Biochemist: The target is a bacterial PIN domain-containing protein.

Its sequence is: MTESETPFYFFDTSALLKRYHPEIGSEVVDAVFDLAVAVRVISDISIIEIYSAFARHVRVGDVTREDFQAAKLELDSDIQDGRLLVIALSDADKAEAASLIESHGMTRALRTLDALHLAVMKRLGAARIHAVYCADQSLSAVLSAEGFNVIDPEAPPASDT

The starting minibinder is: MAEREYTEEELARMIKSVKDLGWDRLSTSALRRLADEFGGSESDVFNVLLDNSEALAADEDDQ

The predicted pose of the binder on its target:
Amino acid sequence: MTESETPFYFFDTSALLKRYHPEIGSEVVDAVFDLAVAVRVISDISIIEIYSAFARHVRVGDVTREDFQAAKLELDSDIQDGRLLVIALSDADKAEAASLIESHGMTRALRTLDALHLAVMKRLGAARIHAVYCADQSLSAVLSAEGFNVIDPEAPPASDT
Amino acid sequence: MAEREYTEEELARMIKSVKDLGWDRLSTSALRRLADEFGGSESDVFNVLLDNSEALAADEDDQ
Repeated sequence: MTESETPFYFFDTSALLKRYHPEIGSEVVDAVFDLAVAVRVISDISIIEIYSAFARHVRVGDVTREDFQAAKLELDSDIQDGRLLVIALSDADKAEAASLIESHGMTRALRTLDALHLAVMKRLGAARIHAVYCADQSLSAVLSAEGFNVIDPEAPPASDT
Repeated sequence: MAEREYTEEELARMIKSVKDLGWDRLSTSALRRLADEFGGSESDVFNVLLDNSEALAADEDDQ
């Protein structure tokens, strides 16, 4: 029965970055982190991707090295305080990611890291995940095809302001 | 920080606690309480429970 669950929210890195680097959609992501009874999850790959995104921002001059360190501390705090749970990538996830690339990658681009995120999401279960936050249109299409409820923080549903 | 490895006794107690609560009702505060009791982070607890999700489902038919 669906009436007995704590809502789980999974974040793709395209959405999670908005918590640590203010941009369009940050208010939507921050609102999810304000929810009292929600469980918020990522794969451990997302940590690497956040570092990569901030390293790029430093390289191109968009943020300082101090800004990168501040973002790292905020991410660490969210994890340490349990506001954000990290699912460790498993060998089963790698096998599933290869299968997902075989299933989807011949008809649309599905990058390796995206397939790994999708594998983790499938292991957690589409029925358990209340919503996936994702700002990447290509990945969102695959997630929707796999039965996930996808919210783009840059274009959220009009049901609530 | 160090990964948390749980003993068989700790795992059994952890699994029983989640069976009593219900896996689908596992909130952040429930994870925090488990982490406080058994050590480790909320993520450490969650990953172990996810790895044992079959055991959680299989034993519910007796309750």

Structural biologist: All structures and binding effects here are model predictions, so experiments might show something different.

Biochemist: What does D24→E + L26→M + S27→V + S43→A do to the binder?

Structural biologist: The predicted effect is negative, so the starting design stays. Originally, binder D24 pairs its backbone with that of target T6, L26 and S27 graze the target, and S43 hydrogen-bonds to the backbone of target V86. Alanine lacks serine's hydroxyl, a possible cost, but the mutant has no reliable pose to confirm that.

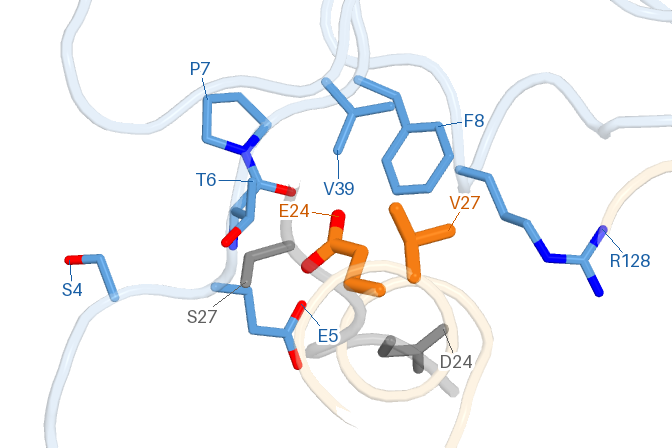
Binder D24→E and S27→V near target E5, T6 and V39, with old side chains gray, new ones orange and target residues blue. Only one of the repeated predictions is pictured each time, with dashes for its possible hydrogen bonds; the text follows the consensus of the predictions, so the two can differ.

Biochemist: What about E3→R + D24→R?

Structural biologist: Predicted affinity rises, making this the best design so far. Binder R24 keeps the contacts with target E5 and T6, and adds hydrogen bonds to the backbone of target A127 and from its own backbone to target R128. These may outweigh having like charges close together. Binder position 3, previously free, only brushes target A88, though its contribution can't be separated.

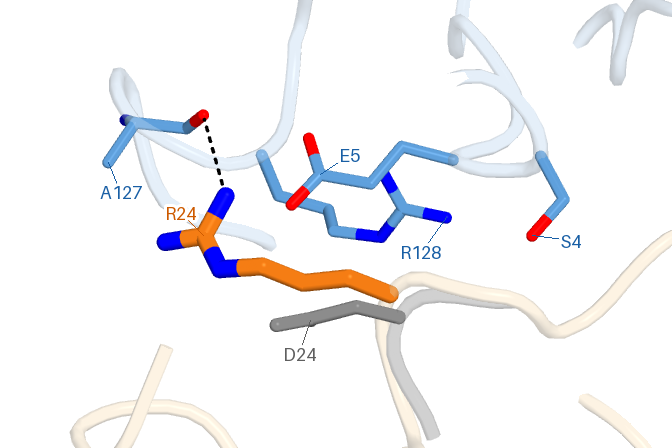
Binder D24→R with target E5, A127 and R128.

Biochemist: On that background, how does L26→S + E42→N fare?

Structural biologist: It ranks lower and is dropped. Binder position 26 loses its backbone hydrogen bond to target T6, as does binder R24 to target R128. Binder N42 rests on target G82 as the glutamate did, so a loosened loop seems the likelier cause.

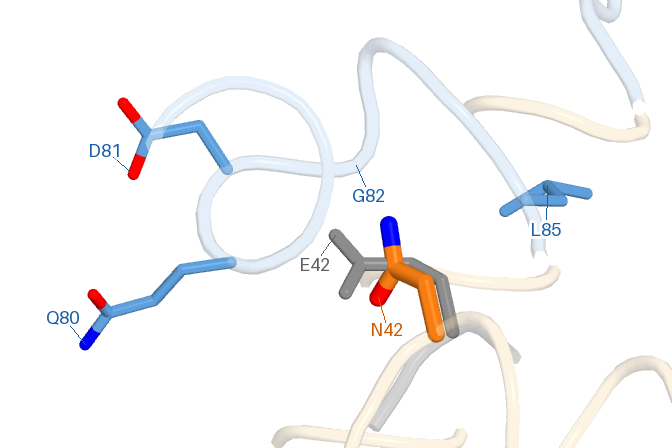
Binder E42→N beside target D81, G82 and L85.

Biochemist: And S43→Q + N47→L + L50→F, in the third helix?

Structural biologist: Predicted affinity falls sharply, and no trustworthy pose emerges. Beforehand, binder S43 and N47 hydrogen-bond to the target backbone at V86, with N47 also reaching A88, while L50 lies against target I87, R123 and L124. A leucine side chain cannot replace asparagine's bonds, and the larger neighbors may crowd the target strand.

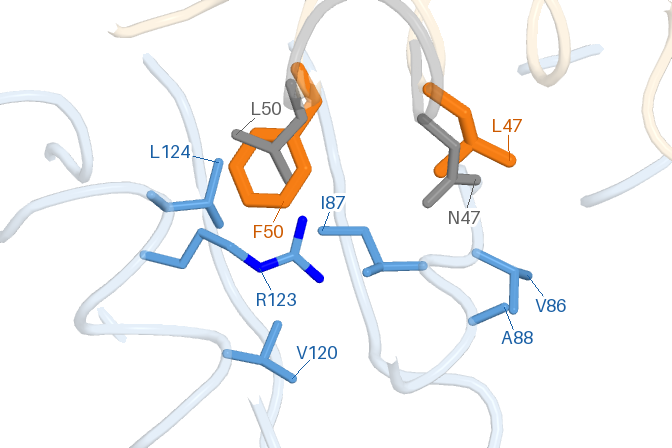
Binder L50→F and N47→L with target V86, I87, A88 and L124.

Biochemist: What happens with R24→Y + L31→M + F46→Y + N47→L?

Structural biologist: This mutant ranks far lower and can't be placed reliably. It alters binder R24 in the loop, L31 against target L85, and the backbone-binding N47. It also adds a hydroxyl to binder F46, which sits among the nonpolar target residues F8, L85, I87 and L124. Any of these could contribute.

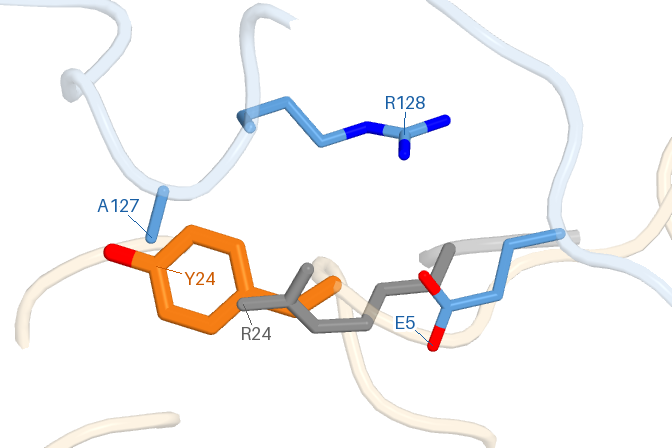
Binder R24→Y near target E5, A127 and R128.

Biochemist: How about R25→Q + L31→K?

Structural biologist: The pair is expected to reduce affinity greatly. Binder R25 leans on target S4, and L31, in the second helix, covers target L85. Burying lysine's charge there would plausibly be costly, but the mutant's contacts are too uncertain to tell.

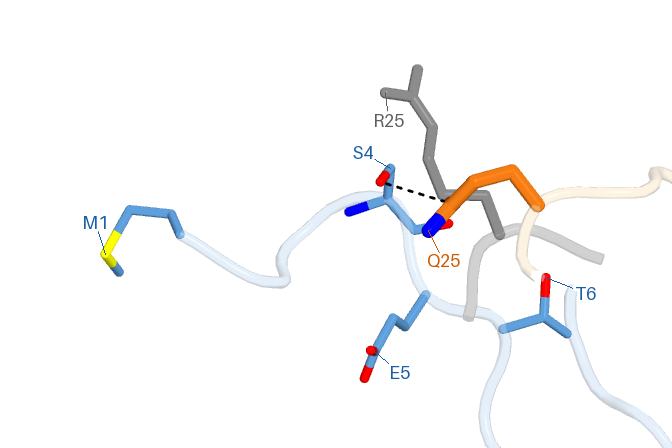
Binder R25→Q alongside target S4, E5 and T6.

Biochemist: What is the effect of E42→Q + F46→M?

Structural biologist: The predicted effect is negative. Binder M46 still meets target F8 and L85 but gives up I87 and L124, suggesting that it spans this patch less well than a ring. Position 42 loosens from target G82. Elsewhere, binder L31 leaves target L85, binder D51 loses a salt bridge to target R123, and binder R24 loses its bond to target R128.

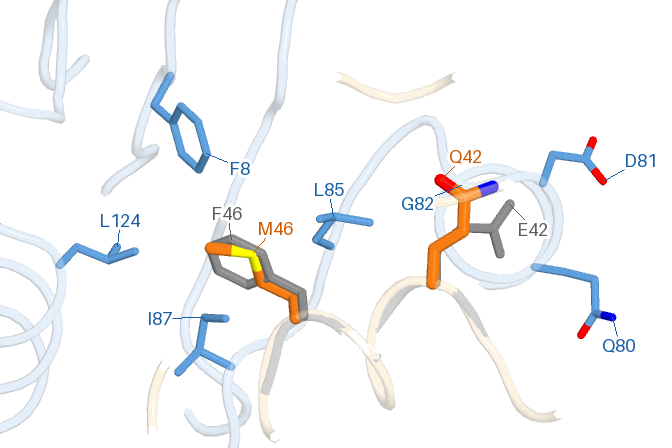
Binder F46→M and E42→Q with target F8, G82, L85, I87 and L124.

Biochemist: And R25→Y + L26→S + T28→K?

Structural biologist: It ranks lower, without a dependable pose. In the best design so far, binder R25 touches target S4, the L26 backbone bonds to target T6, and T28 bonds to the backbone of target A38. A long lysine may not reproduce threonine's short-range bond, though the loop substitutions could matter too.

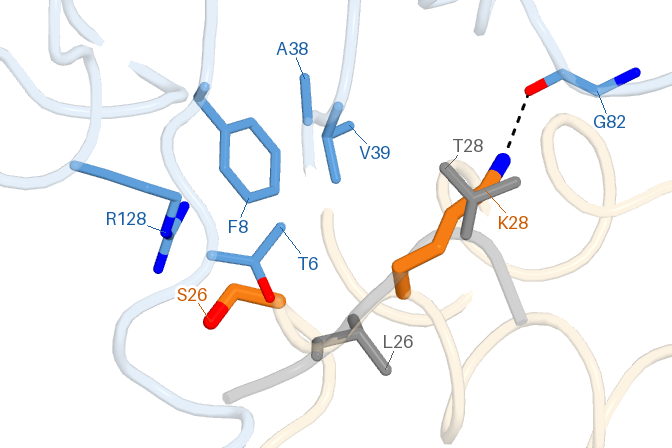
Binder T28→K and L26→S near target T6, A38 and V39.

Biochemist: Where does L26→Y + E42→L land?

Structural biologist: Predicted affinity is about unchanged, so it isn't kept. The binder shifts: Y26 lies against target F8 and hydrogen-bonds to target R128, while L42 only skims the region around target G82. Binder W23, S43 and F46 gain packing, but R24 loses its contacts with target E5 and T6 and its bond to R128. Gains and losses seem to cancel.

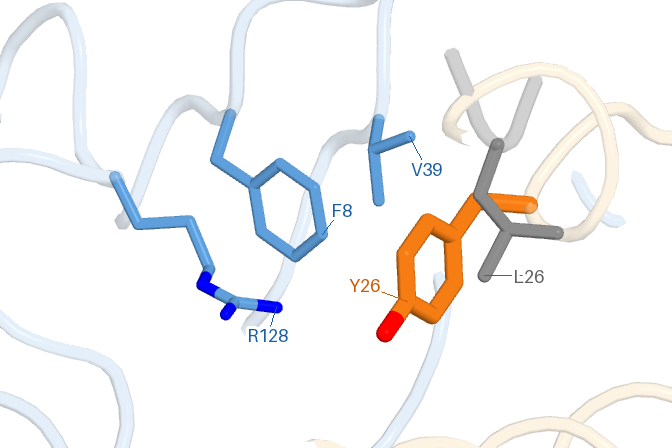
Binder L26→Y with target F8, V39 and R128.

Biochemist: What does L31→F + E42→M give?

Structural biologist: It is expected to enhance affinity, and both substitutions carry forward. Binder F31 reaches target V39 as well as L85, and M42 covers target D81 as well as G82. Binder F46 also picks up target V41, and binder R3 settles on target A88. The ring probably fills the hydrophobic surface better, while methionine removes a negative charge near an aspartate. Neither is tested alone.

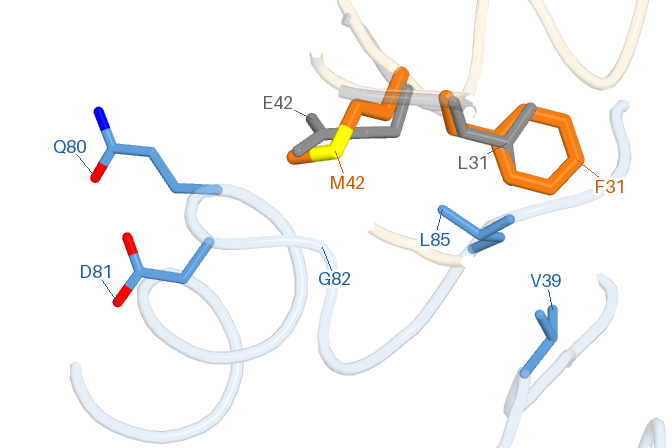
Binder E42→M and L31→F with target V39, D81, G82 and L85.

Biochemist: From there, what about R25→H + S53→L + L56→V?

Structural biologist: This ranks higher and becomes the best design so far. Binder H25 packs against target S4 and bonds to its backbone, replacing arginine's contacts with target E3 and T6. Binder L53 reaches target L124 and R128, where serine made no lasting contact, and position 56 stays off the interface. Binder W23 gains target F8 and T28 gains target G82, although D51 loses its salt bridge. Both the loop contacts and the extended helix packing could help.

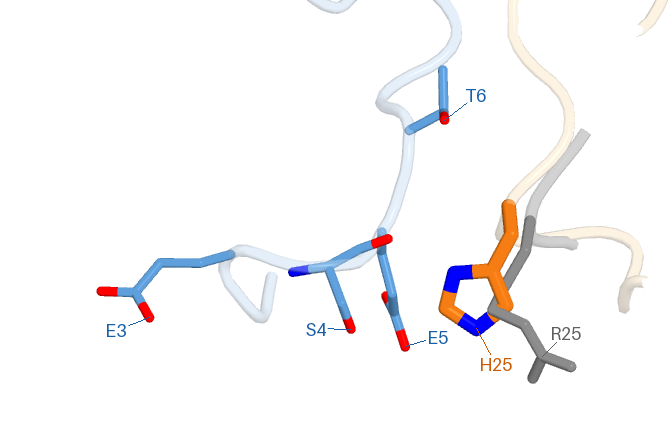
Binder R25→H beside target E3, S4, E5 and T6.

Biochemist: How does F31→Y + A57→G compare?

Structural biologist: Predicted affinity falls. Binder Y31 keeps target L85 but loses V39, perhaps because its hydroxyl suits that nonpolar spot poorly. G57 gives up a faint contact with target R128, and binder W23 and F46 both leave target L124. Salt bridges gained from binder D51 and D59 to target R123 and R128 apparently don't compensate.

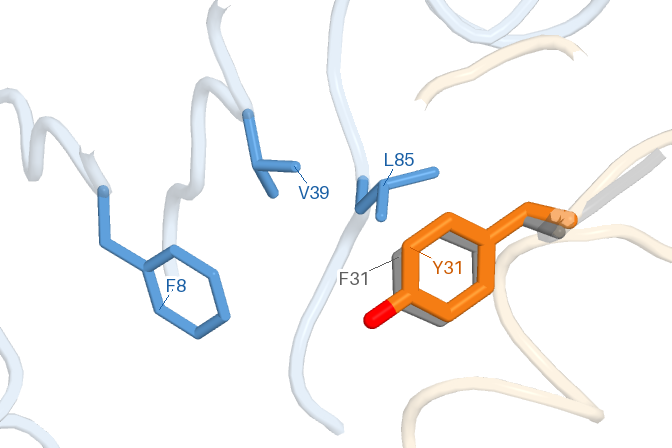
Binder F31→Y with target F8, V39 and L85.

Biochemist: And F31→Y + N47→R + D51→N + L53→G?

Structural biologist: The predicted effect is strongly negative, with no convincing bound arrangement. Binder D51 was only grazing target R123, so I suspect the other sites more. The mutant changes the ring at 31, replaces the compact amide at 47, and removes the leucine against target L124 and R128. Glycine may also weaken the helix.

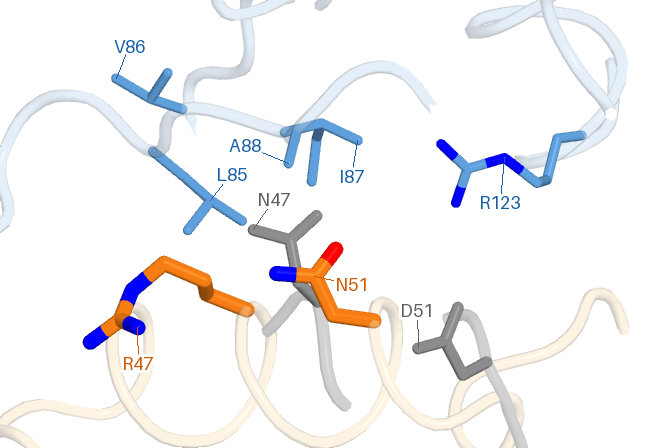
Binder N47→R and D51→N near target V86, A88 and R123.

Biochemist: What comes of F31→L + M42→Y?

Structural biologist: It ranks lower. Returning to leucine at binder position 31 forfeits target V39, while Y42 still covers target D81 and G82. Binder L26 gains target F8, but R32 loses its bond to the backbone of target D81 and F46 loses target L124. That fits a preference for phenylalanine at 31, without excluding a cost from tyrosine at 42.

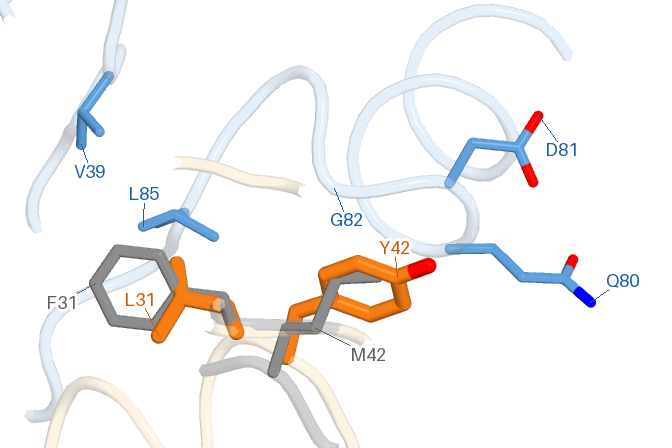
Binder M42→Y and F31→L with target V39, D81, G82 and L85.

Biochemist: What about R24→D + N47→T?

Structural biologist: Predicted affinity falls steeply, and the pose becomes uncertain. Aspartate at binder position 24 puts a negative charge back beside target E5, and threonine may be too short for asparagine's bonds to target V86 and A88. The starting design has a defined interface with D24, which points tentatively to position 47.

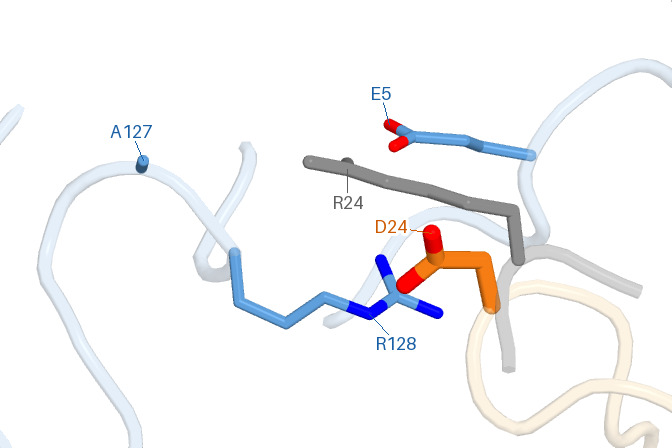
Binder R24→D near target E5, A127 and R128.

Biochemist: How does R24→S + H25→S + L26→F + F46→V do?

Structural biologist: It ranks much lower. The binder loop loses its hydrogen bonds to target S4 and T6, and V46 retains only target I87 from the patch that phenylalanine covered. The binder moves, with S27 and S29 bonding to target E3 and F31 meeting target F8, while W23 leaves target F8 and L124. Weakening the loop and hydrophobic center together probably explains the large drop.

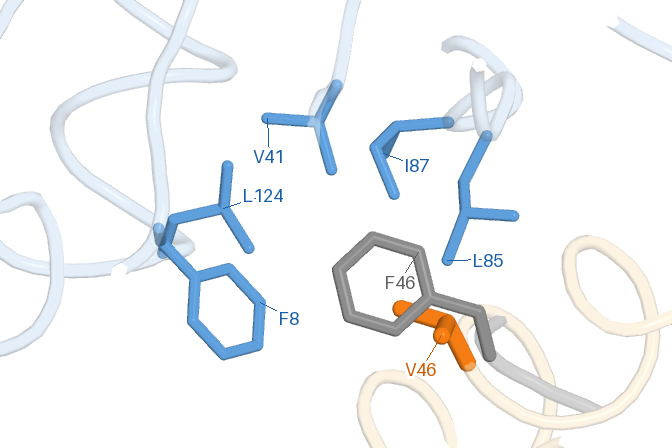
Binder F46→V with target F8, V41, L85, I87 and L124.

Biochemist: And R4→K + S27→T + A57→D + E60→A?

Structural biologist: The predicted effect is positive, and this is now the best design so far. Binder D57, just beyond the third helix, forms a salt bridge with target R128, which alanine merely brushed. T27 lightly touches target V37 in addition to T6 and V39, positions 4 and 60 stay unengaged, and W23 loses target L124. The salt bridge is the most plausible reason, though it isn't isolated.

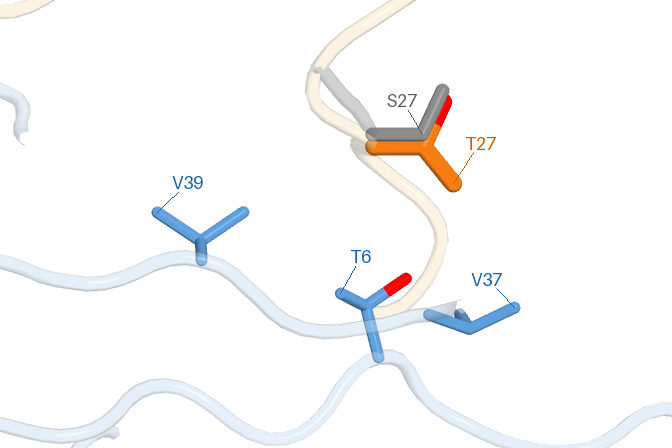
Binder S27→T beside target T6, V37 and V39.

Biochemist: What does W23→Q + M42→I + S43→I + N47→F do?

Structural biologist: It is expected to reduce affinity substantially, and gives no reliable pose. The binder loses the tryptophan lying against target F8 and R128, along with the polar groups at 43 and 47 that bond to the target backbone. Branched isoleucine may also fit target D81 and G82 less well than flexible methionine.

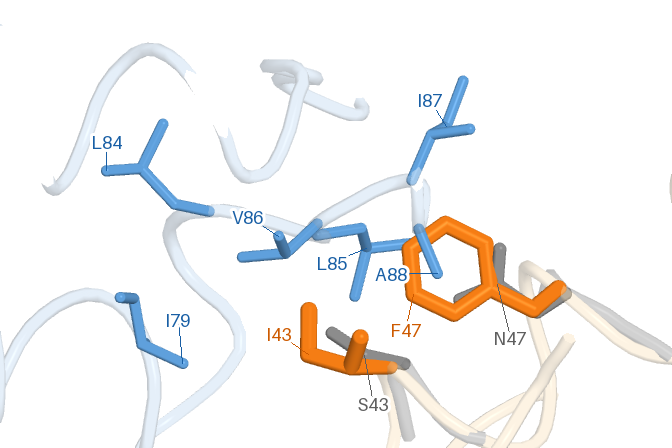
Binder N47→F and S43→I, laid onto the earlier design's pose, with target L85, V86, I87 and A88.

Biochemist: And R24→L + L26→H + N47→L + D57→E?

Structural biologist: This ranks far lower, and its contacts can't be assigned with confidence. Binder R24 and L26 had been bonding to target T6, and D57 pairing with target R128. Glutamate preserves that charge, whereas leucine at 47 again removes the amide facing target V86 and A88. That is my main suspect, alongside the altered loop.

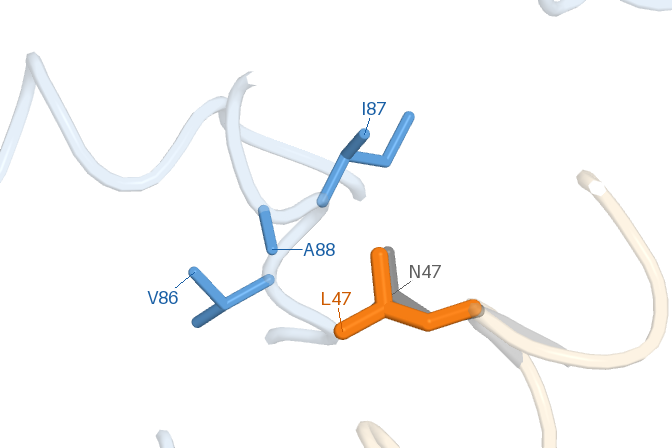
Binder N47→L, laid onto the earlier design's pose, with target V86, I87 and A88.

Biochemist: Which design is best overall?

Structural biologist: The one completed by R4→K + S27→T + A57→D + E60→A, which also carries E3→R + D24→R, L31→F + E42→M and R25→H + S53→L + L56→V. It ranks far higher than the start, with a confidently predicted interface.

Its sequence is: MARKEYTEEELARMIKSVKDLGWRHLTTSAFRRLADEFGGSMSDVFNVLLDNLEAVDADADDQ

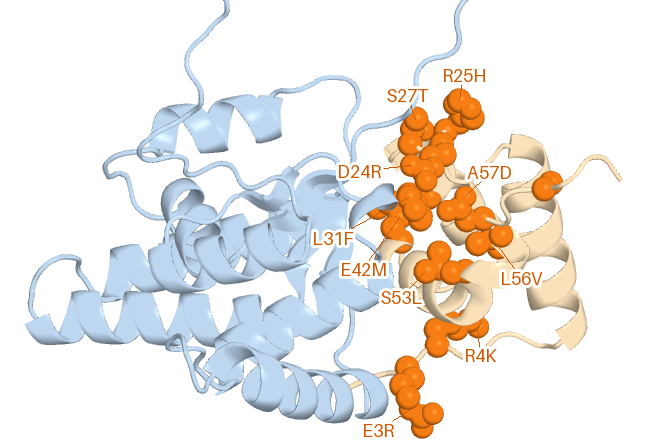
The whole final complex, with the target pale blue, the binder pale orange and side chains that differ from the start as orange spheres.

Biochemist: So what does this target want from a binder?

Structural biologist: The predictions favor a hydrophobic center bordered by hydrogen bonds to the target backbone, though grouped substitutions make each position's role an inference. Phenylalanines at binder positions 31 and 46 together cover target F8, V39, V41, L85, I87 and L124, supported by binder L50. Beside them, compact polar S43 and N47 engage the target backbone around V86 and A88. Every mutant that replaces N47 ranks far lower.

Around that center, the favored binder keeps W23 against target F8 and R128, and runs R24, H25 and L26 along target S4 to T6. It has methionine at 42 beside target D81, with leucine at 53 and aspartate at 57 meeting target R128. The predictions argue against smaller or more polar side chains at 31 and 46, against losing the asparagine at 47, and against substitutions that pull the binder loop off the target backbone without replacing its contacts.